A nanobody against an HxlR-type helix-turn-helix protein

A phenylalanine on one of the target's helices lay within reach of all three binding loops (CDRs) of the starting nanobody. The target was an HTH hxlR-type domain-containing protein from Bacteroidota. All structures and effects on binding described here were predicted by computation, and none is an experimental result.

Target sequence: METSIQKVTSKGINLKDALPNASDYTECTKHLLPLMDTMDLLSGRWKFVILLALWFGGRMRFKEIQRNIPKITGKVLSKELKDLEEHGILTRTVYDTSPVSVVYELTTYGKTLDKVILALREWGVNHRKKVLSK

Starting nanobody: QVQLQESGGGLVQAGGSLRLSCAASGTTILFNDMGWYRQAPGKERELVAGITPRRETNYADSVKSRFTISRDNAKNTVYLQMNSLKPEDTAVYYCAAQAFFDPEELYWGQGTQVTVSS

This is the structural model for those sequences.
Amino acid sequence: METSIQKVTSKGINLKDALPNASDYTECTKHLLPLMDTMDLLSGRWKFVILLALWFGGRMRFKEIQRNIPKITGKVLSKELKDLEEHGILTRTVYDTSPVSVVYELTTYGKTLDKVILALREWGVNHRKKVLSK
Amino acid sequence: QVQLQESGGGLVQAGGSLRLSCAASGTTILFNDMGWYRQAPGKERELVAGITPRRETNYADSVKSRFTISRDNAKNTVYLQMNSLKPEDTAVYYCAAQAFFDPEELYWGQGTQVTVSS
Repeated sequence: METSIQKVTSKGINLKDALPNASDYTECTKHLLPLMDTMDLLSGRWKFVILLALWFGGRMRFKEIQRNIPKITGKVLSKELKDLEEHGILTRTVYDTSPVSVVYELTTYGKTLDKVILALREWGVNHRKKVLSK
Repeated sequence: QVQLQESGGGLVQAGGSLRLSCAASGTTILFNDMGWYRQAPGKERELVAGITPRRETNYADSVKSRFTISRDNAKNTVYLQMNSLKPEDTAVYYCAAQAFFDPEELYWGQGTQVTVSS
């Protein structure tokens, strides 16, 4: 991509030149895949709040996470945590204690979502001010 | 409904120490900026110390190095350790909570009196 932008000025990317024709539709869709994957990961009512709970709270047990997220059911929380684990966003660790302790924690990779979360929050706060000030 | 209850105030001699507690109910402090404010008679309420959900802290210059704010998310409680107290620290101390997601909403406790005698 960068090598193919050689003649377009850096201030004005010409989207007509950047978008493939109909025969290149698969190539255009490939440029959207990272965003689509991100939206799939963050989609839904609960993943964002679960990520924030772990980001602020650090290592947490299942019940601690659930207590901090009103109205989430154990079944839904379990499913969402499994999804995030499968994507490498958090780890689930079982400690051989009495009773057995299961702890969830963001991975180093999962913590890199902090900038995304902060940008969304900042935009949302400003947007809410705009809507309420009308 | 969100409620913040302060405790630990009282009378202490100059140079002494107090530890204030703020127990929250009706919300989790996990998603809140928490703070301590104080108001002396005839003066405006002023920020003393604040702590974010990530435990980043901020202090008024007049209390820096003498006061320490901390949070215990498991107990849903925020603390203010006050050392080397001075008569000018005499005030009603208020706990405050501000939601990370809605920073225009502030919740206040009822306050606890701290009196520092010479």

Residues are numbered sequentially along each chain, without an antibody numbering scheme. The phenylalanine, Phe56, belonged to a largely nonpolar patch with Leu52, Ala53 and Trp55, bordered by the target's Asn68 and Arg121. Each trial edited the nanobody and was compared with the baseline, the best design up to that point.

Trial 1. Phenylalanine in place of Leu30, methionine in place of Phe31 and leucine in place of Phe100 were predicted to diminish binding sharply. The original CDR1 pair and Phe100 of CDR3 had all rested against the target's Phe56, and the variant had no reliable binding pose. All three replacements were nonpolar, which suggested that shape mattered as well as hydrophobicity.

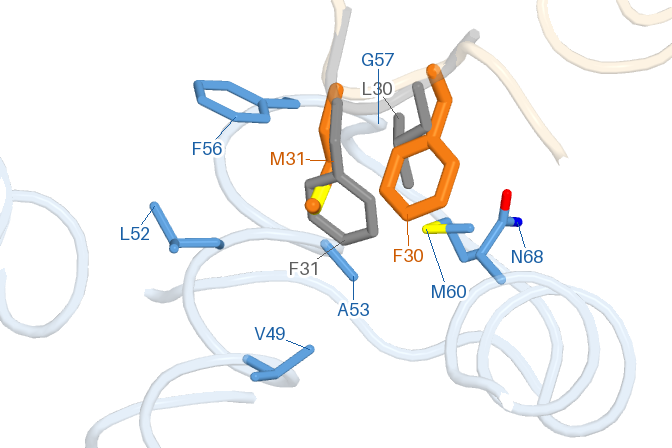
Phe30 and Met31 overlaid on the baseline pose near the target's Leu52, Ala53 and Phe56, with old side chains gray, new ones orange and target residues blue. These views use one predicted model apiece and draw its polar contacts as dashes; the text counts only contacts that most of the models share.

Trial 2. Tyrosine in place of Asp102, in CDR3, left predicted affinity about the same. Both side chains only grazed the target's Arg128, so the aspartate had probably gained little from the opposite charge. The pose shifted, but the edit was not kept.

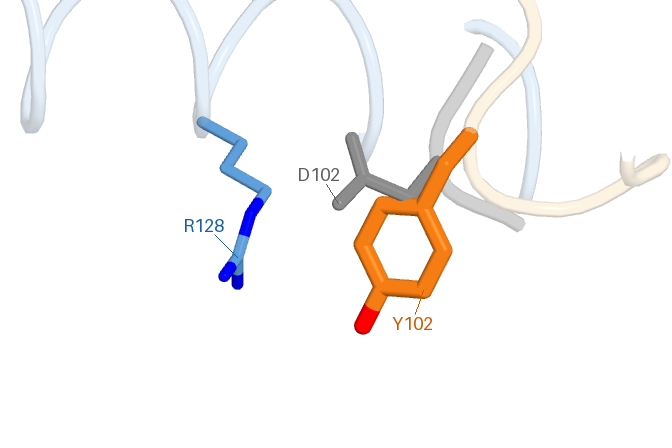
Tyrosine in place of Asp102, beside the target's Arg128.

Trial 3. With serine in place of Thr28 in CDR1 and leucine in place of Phe101 in CDR3, predicted affinity increased. Serine kept threonine's packing and hydrogen bond with the target's Asn68, and leucine lay against Leu52 as the ring had. These unchanged contacts did not explain the gain. Both edits entered the baseline.

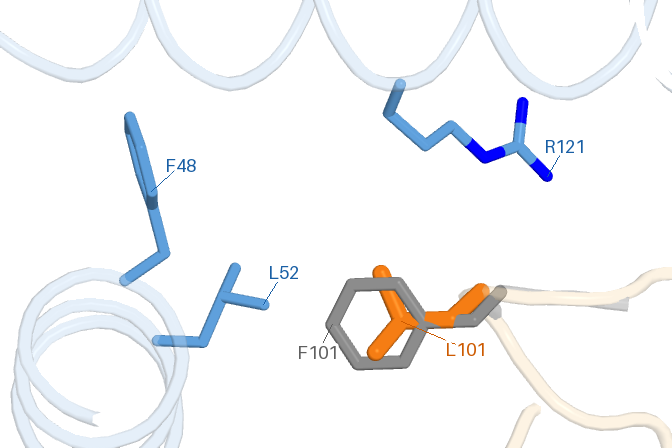
Leucine in place of Phe101, with the target's Phe48, Leu52 and Arg121.

Trial 4. Asparagine in place of Phe31 and aspartate in place of Phe100 brought a large predicted loss. In the baseline, Phe31 touched the target's Val49, Leu52, Ala53, Phe56 and Asn68, while Phe100 met Leu52, Phe56, Leu118 and Arg121. Short polar side chains presumably could not cover this oily surface, and no dependable pose emerged.

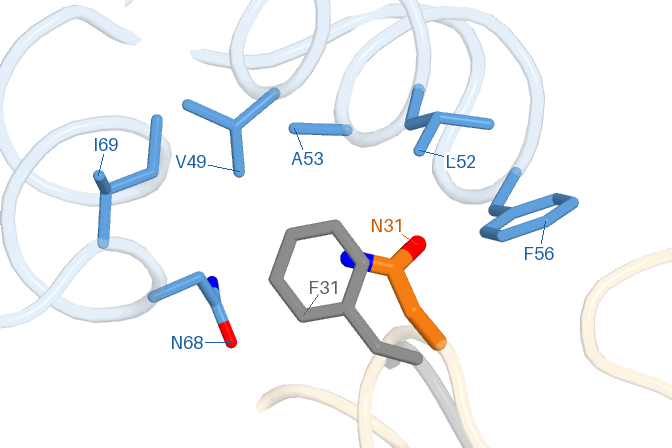
Asn31 overlaid on the baseline pose, among the target's Val49, Leu52, Ala53 and Phe56.

Trial 5. Lysine in place of Leu30 was predicted to diminish binding greatly. The leucine had nestled against the target's Ala53, Phe56 and Asn68, whereas the variant could not be placed with confidence. A likely reason was the cost of drawing a charged group out of water into a mostly nonpolar setting.

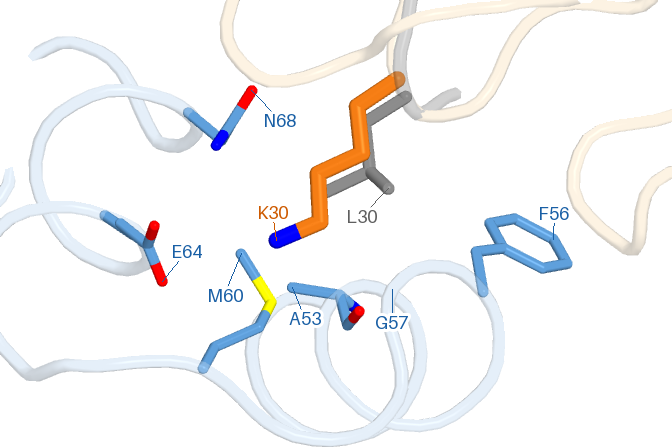
Lys30 overlaid on the baseline pose, near the target's Ala53, Phe56 and Asn68.

Trial 6. Threonine in place of Ser28, leucine in place of Phe31 and glycine in place of Pro53 made predicted affinity decrease steeply. The pose became uncertain. Threonine had been tolerated in the starting design, so suspicion fell on the other edits. One removed an aromatic ring, and the other removed a rigid CDR2 residue that had leaned on the target's Phe56.

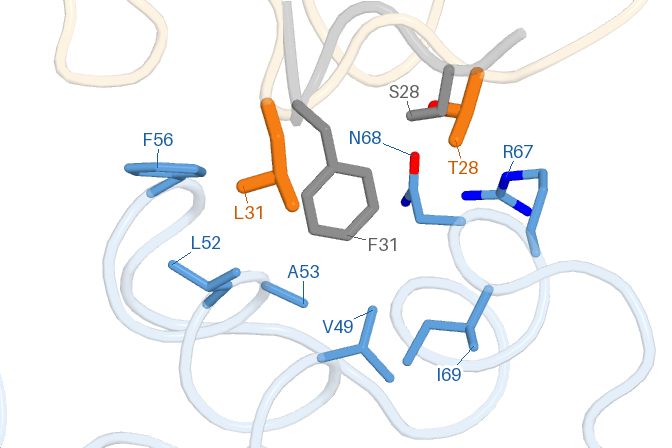
Leu31 and Thr28 overlaid on the baseline pose, with the target's Leu52, Phe56 and Asn68.

Trial 7. For serine in place of Phe100 and tyrosine in place of Leu101, the result was a large predicted loss. No convincing pose was found. Serine was probably too small to span the target's Phe56 and Leu118, and tyrosine put a hydroxyl-bearing ring where leucine had met Leu52. Either could have contributed.

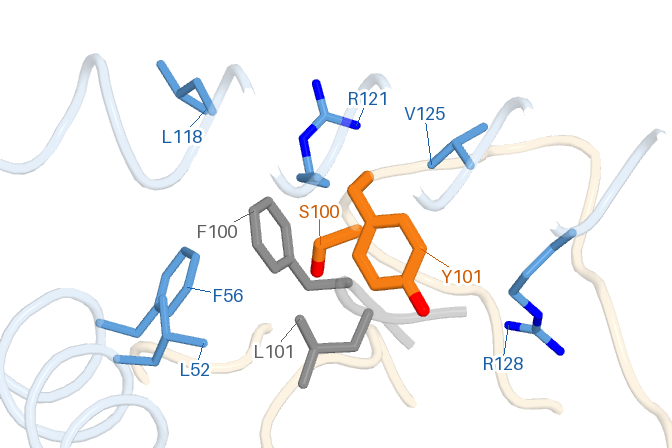
Ser100 and Tyr101, with the target's Leu52, Phe56, Leu118 and Arg121.

Trial 8. With threonine in place of Ser28 and tyrosine in place of Phe31, predicted affinity decreased markedly. Since threonine had already served at position 28, tyrosine was the likelier cause of the unresolved pose. Its hydroxyl may have lacked room or a polar partner where phenylalanine had fitted among the target's Val49, Leu52 and Ala53.

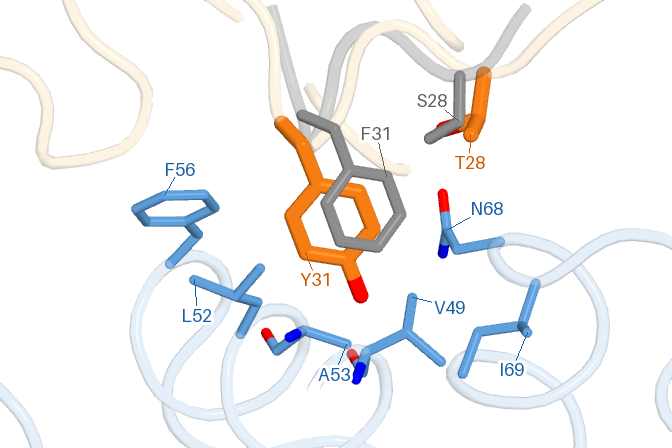
Tyr31 and Thr28 overlaid on the baseline pose, near the target's Val49, Leu52, Ala53 and Asn68.

Trial 9. Tyrosine in place of Ser28 and valine in place of Leu30 were predicted to diminish binding severely. The variant had no trustworthy pose. Tyrosine may have disrupted serine's hydrogen bond to the target's Asn68, or the shorter valine may have fallen short of Ala53 and Phe56.

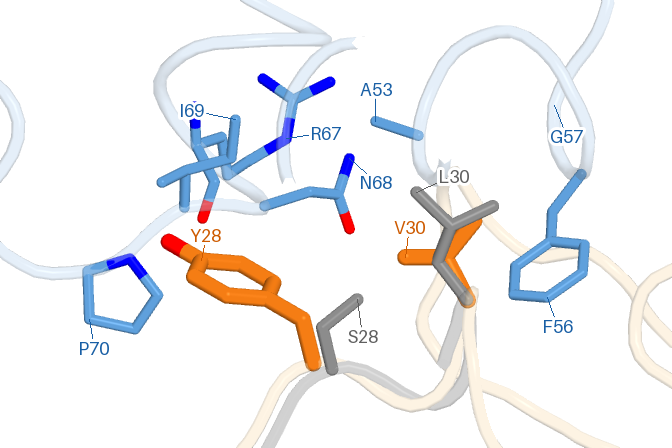
Val30 and Tyr28 overlaid on the baseline pose, with the target's Ala53, Phe56 and Asn68.

Trial 10. Glutamate in place of Phe100 produced a large predicted loss. Although the target's Arg121 offered an opposite charge, no reliable pose resulted. Phenylalanine had packed against that arginine and hydrogen-bonded to it through the backbone, while also covering Leu52, Phe56 and Leu118. A possible salt bridge was apparently no substitute for that nonpolar contact.

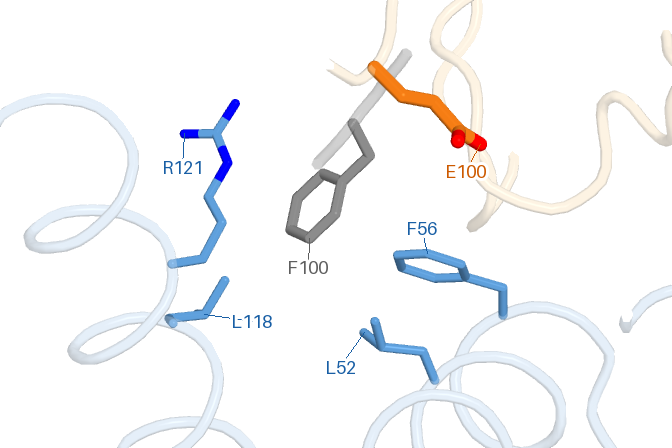
Glu100 overlaid on the baseline pose, among the target's Leu52, Phe56, Leu118 and Arg121.

Trial 11. Given tyrosine in place of Ser28 and valine in place of Phe31, predicted affinity decreased sharply. The pose was again indeterminate. Valine probably could not fill the space between the target's Leu52, Phe56 and Asn68, although tyrosine at position 28 might have shared the blame.

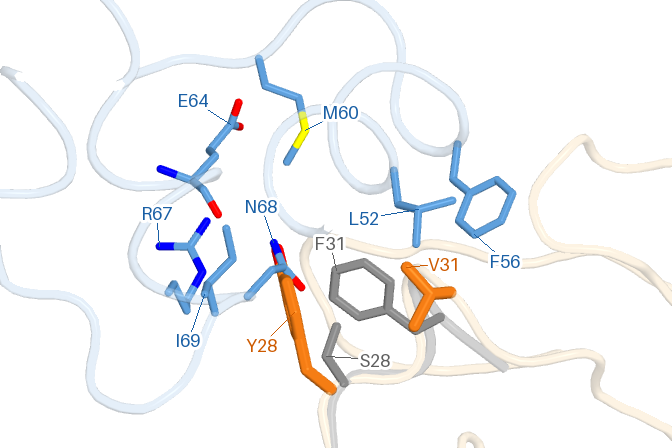
Val31 and Tyr28 overlaid on the baseline pose, near the target's Leu52, Phe56 and Asn68.

Trial 12. Tryptophan in place of Phe100 was predicted to boost binding. It retained the old contacts, including the backbone hydrogen bond to the target's Arg121, and additionally reached Trp55 and Ile117. The larger ring system seemed to fill nonpolar space that phenylalanine had left open, consistent with the losses in every variant carrying a smaller residue here. This edit joined the baseline.

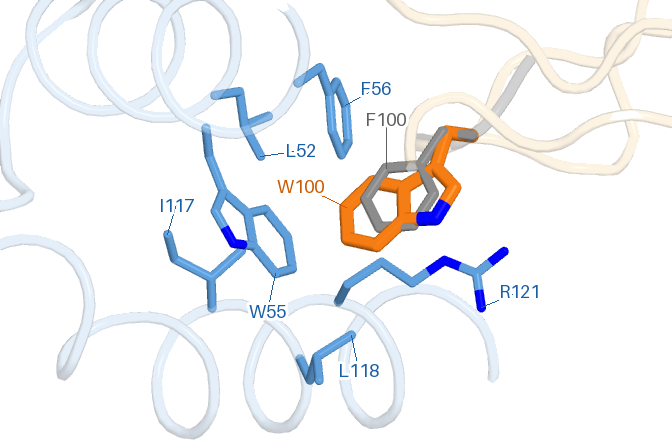
Tryptophan in place of Phe100, with the target's Trp55, Phe56, Ile117, Leu118 and Arg121.

Trial 13. Phenylalanine in place of Pro53, tyrosine in place of Arg54 and aspartate in place of Glu104 gave a large predicted loss. In CDR2, the proline had touched the target's Phe56, and the arginine had lain along Trp55 and Phe56. Glu104 of CDR3 had only brushed the target's Lys129 and Leu132. The new rings may have crowded the site, but without a credible pose the cause stayed open.

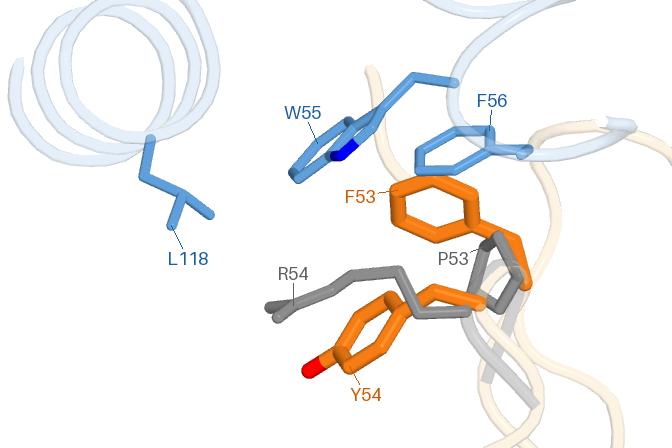
Tyr54 and Phe53 overlaid on the baseline pose, beside the target's Trp55, Phe56 and Leu118.

Trial 14. Tryptophan in place of Arg54, arginine in place of Leu101 and aspartate in place of Glu104 were predicted to diminish binding greatly. No pose could be assigned with confidence. A stiff ring had replaced the flexible chain beside the target's Trp55, and a charged residue had replaced the leucine against Leu52. Both were plausible causes, and the shorter acid at position 104 was never tested alone.

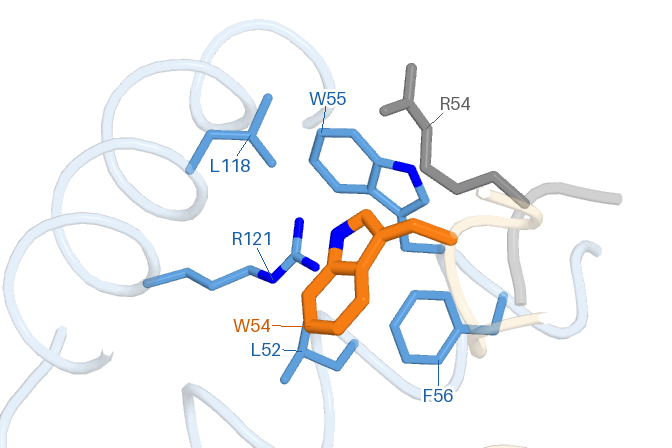
Tryptophan in place of Arg54, with the target's Trp55 and Phe56.

Trial 15. With arginine in place of Ser28, tryptophan in place of Phe31 and phenylalanine in place of Asn32, all in CDR1, predicted affinity increased. Trp31 kept phenylalanine's contacts and added a hydrogen bond to the backbone of the target's Asn68, plausibly through its ring NH. Arg28 preserved the hydrogen bond to Asn68 and also packed against the target's Arg67, despite their like charges. Position 32 made no lasting contact before or after. Elsewhere, the nanobody's Arg54 gained a hydrogen bond to the backbone of the target's Trp55. All three edits were kept, though none could be credited individually.

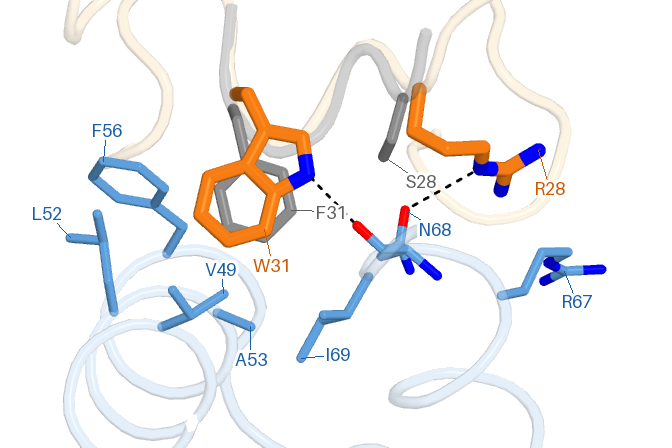
Trp31 and Arg28, with the target's Leu52, Phe56, Arg67 and Asn68.

That variant was the best overall, with a confidently modelled interface and a large predicted gain over the start. It carried Arg28, Trp31, Phe32, Trp100 and Leu101.

Final nanobody: QVQLQESGGGLVQAGGSLRLSCAASGTRILWFDMGWYRQAPGKERELVAGITPRRETNYADSVKSRFTISRDNAKNTVYLQMNSLKPEDTAVYYCAAQAWLDPEELYWGQGTQVTVSS

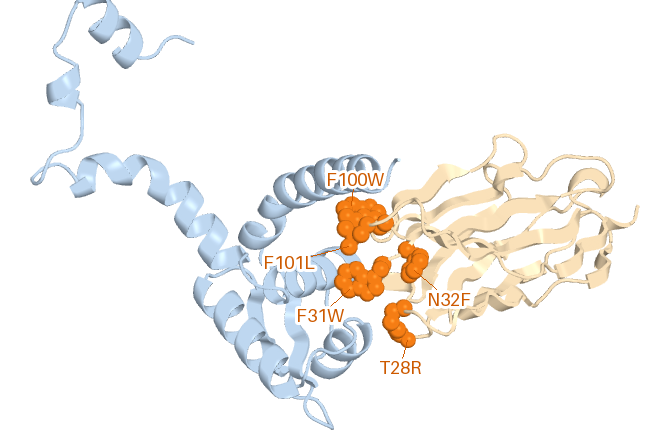
The final complex, with the target pale blue, the nanobody pale orange and side chains that differ from the start as orange spheres.

The predictions favored a close-fitting nonpolar cluster around the target's Phe56. Nanobody position 100 did best with tryptophan, which extended to the target's Trp55, Ile117 and Leu118. Position 31 suited phenylalanine or, in the best design, a tryptophan that also bonded to the backbone of the target's Asn68. Leucines at positions 30 and 101, and prolines at 53 and 103, completed the packing, the last against the target's Val125.

Polar groups were favored at the rim. Position 28 hydrogen-bonded to the target's Asn68 as threonine, serine or arginine, and the nanobody's Arg54 and Arg55 bonded to the target's backbone at Trp55 and Phe56. The clearest things to avoid were lysine at position 30 and glutamate at 100, even with an opposite charge near the latter. Smaller residues at 31 or 100, tyrosine at 28 or 31, and aromatic rings at 53 or 54 were also disfavored, though only in combination with other edits.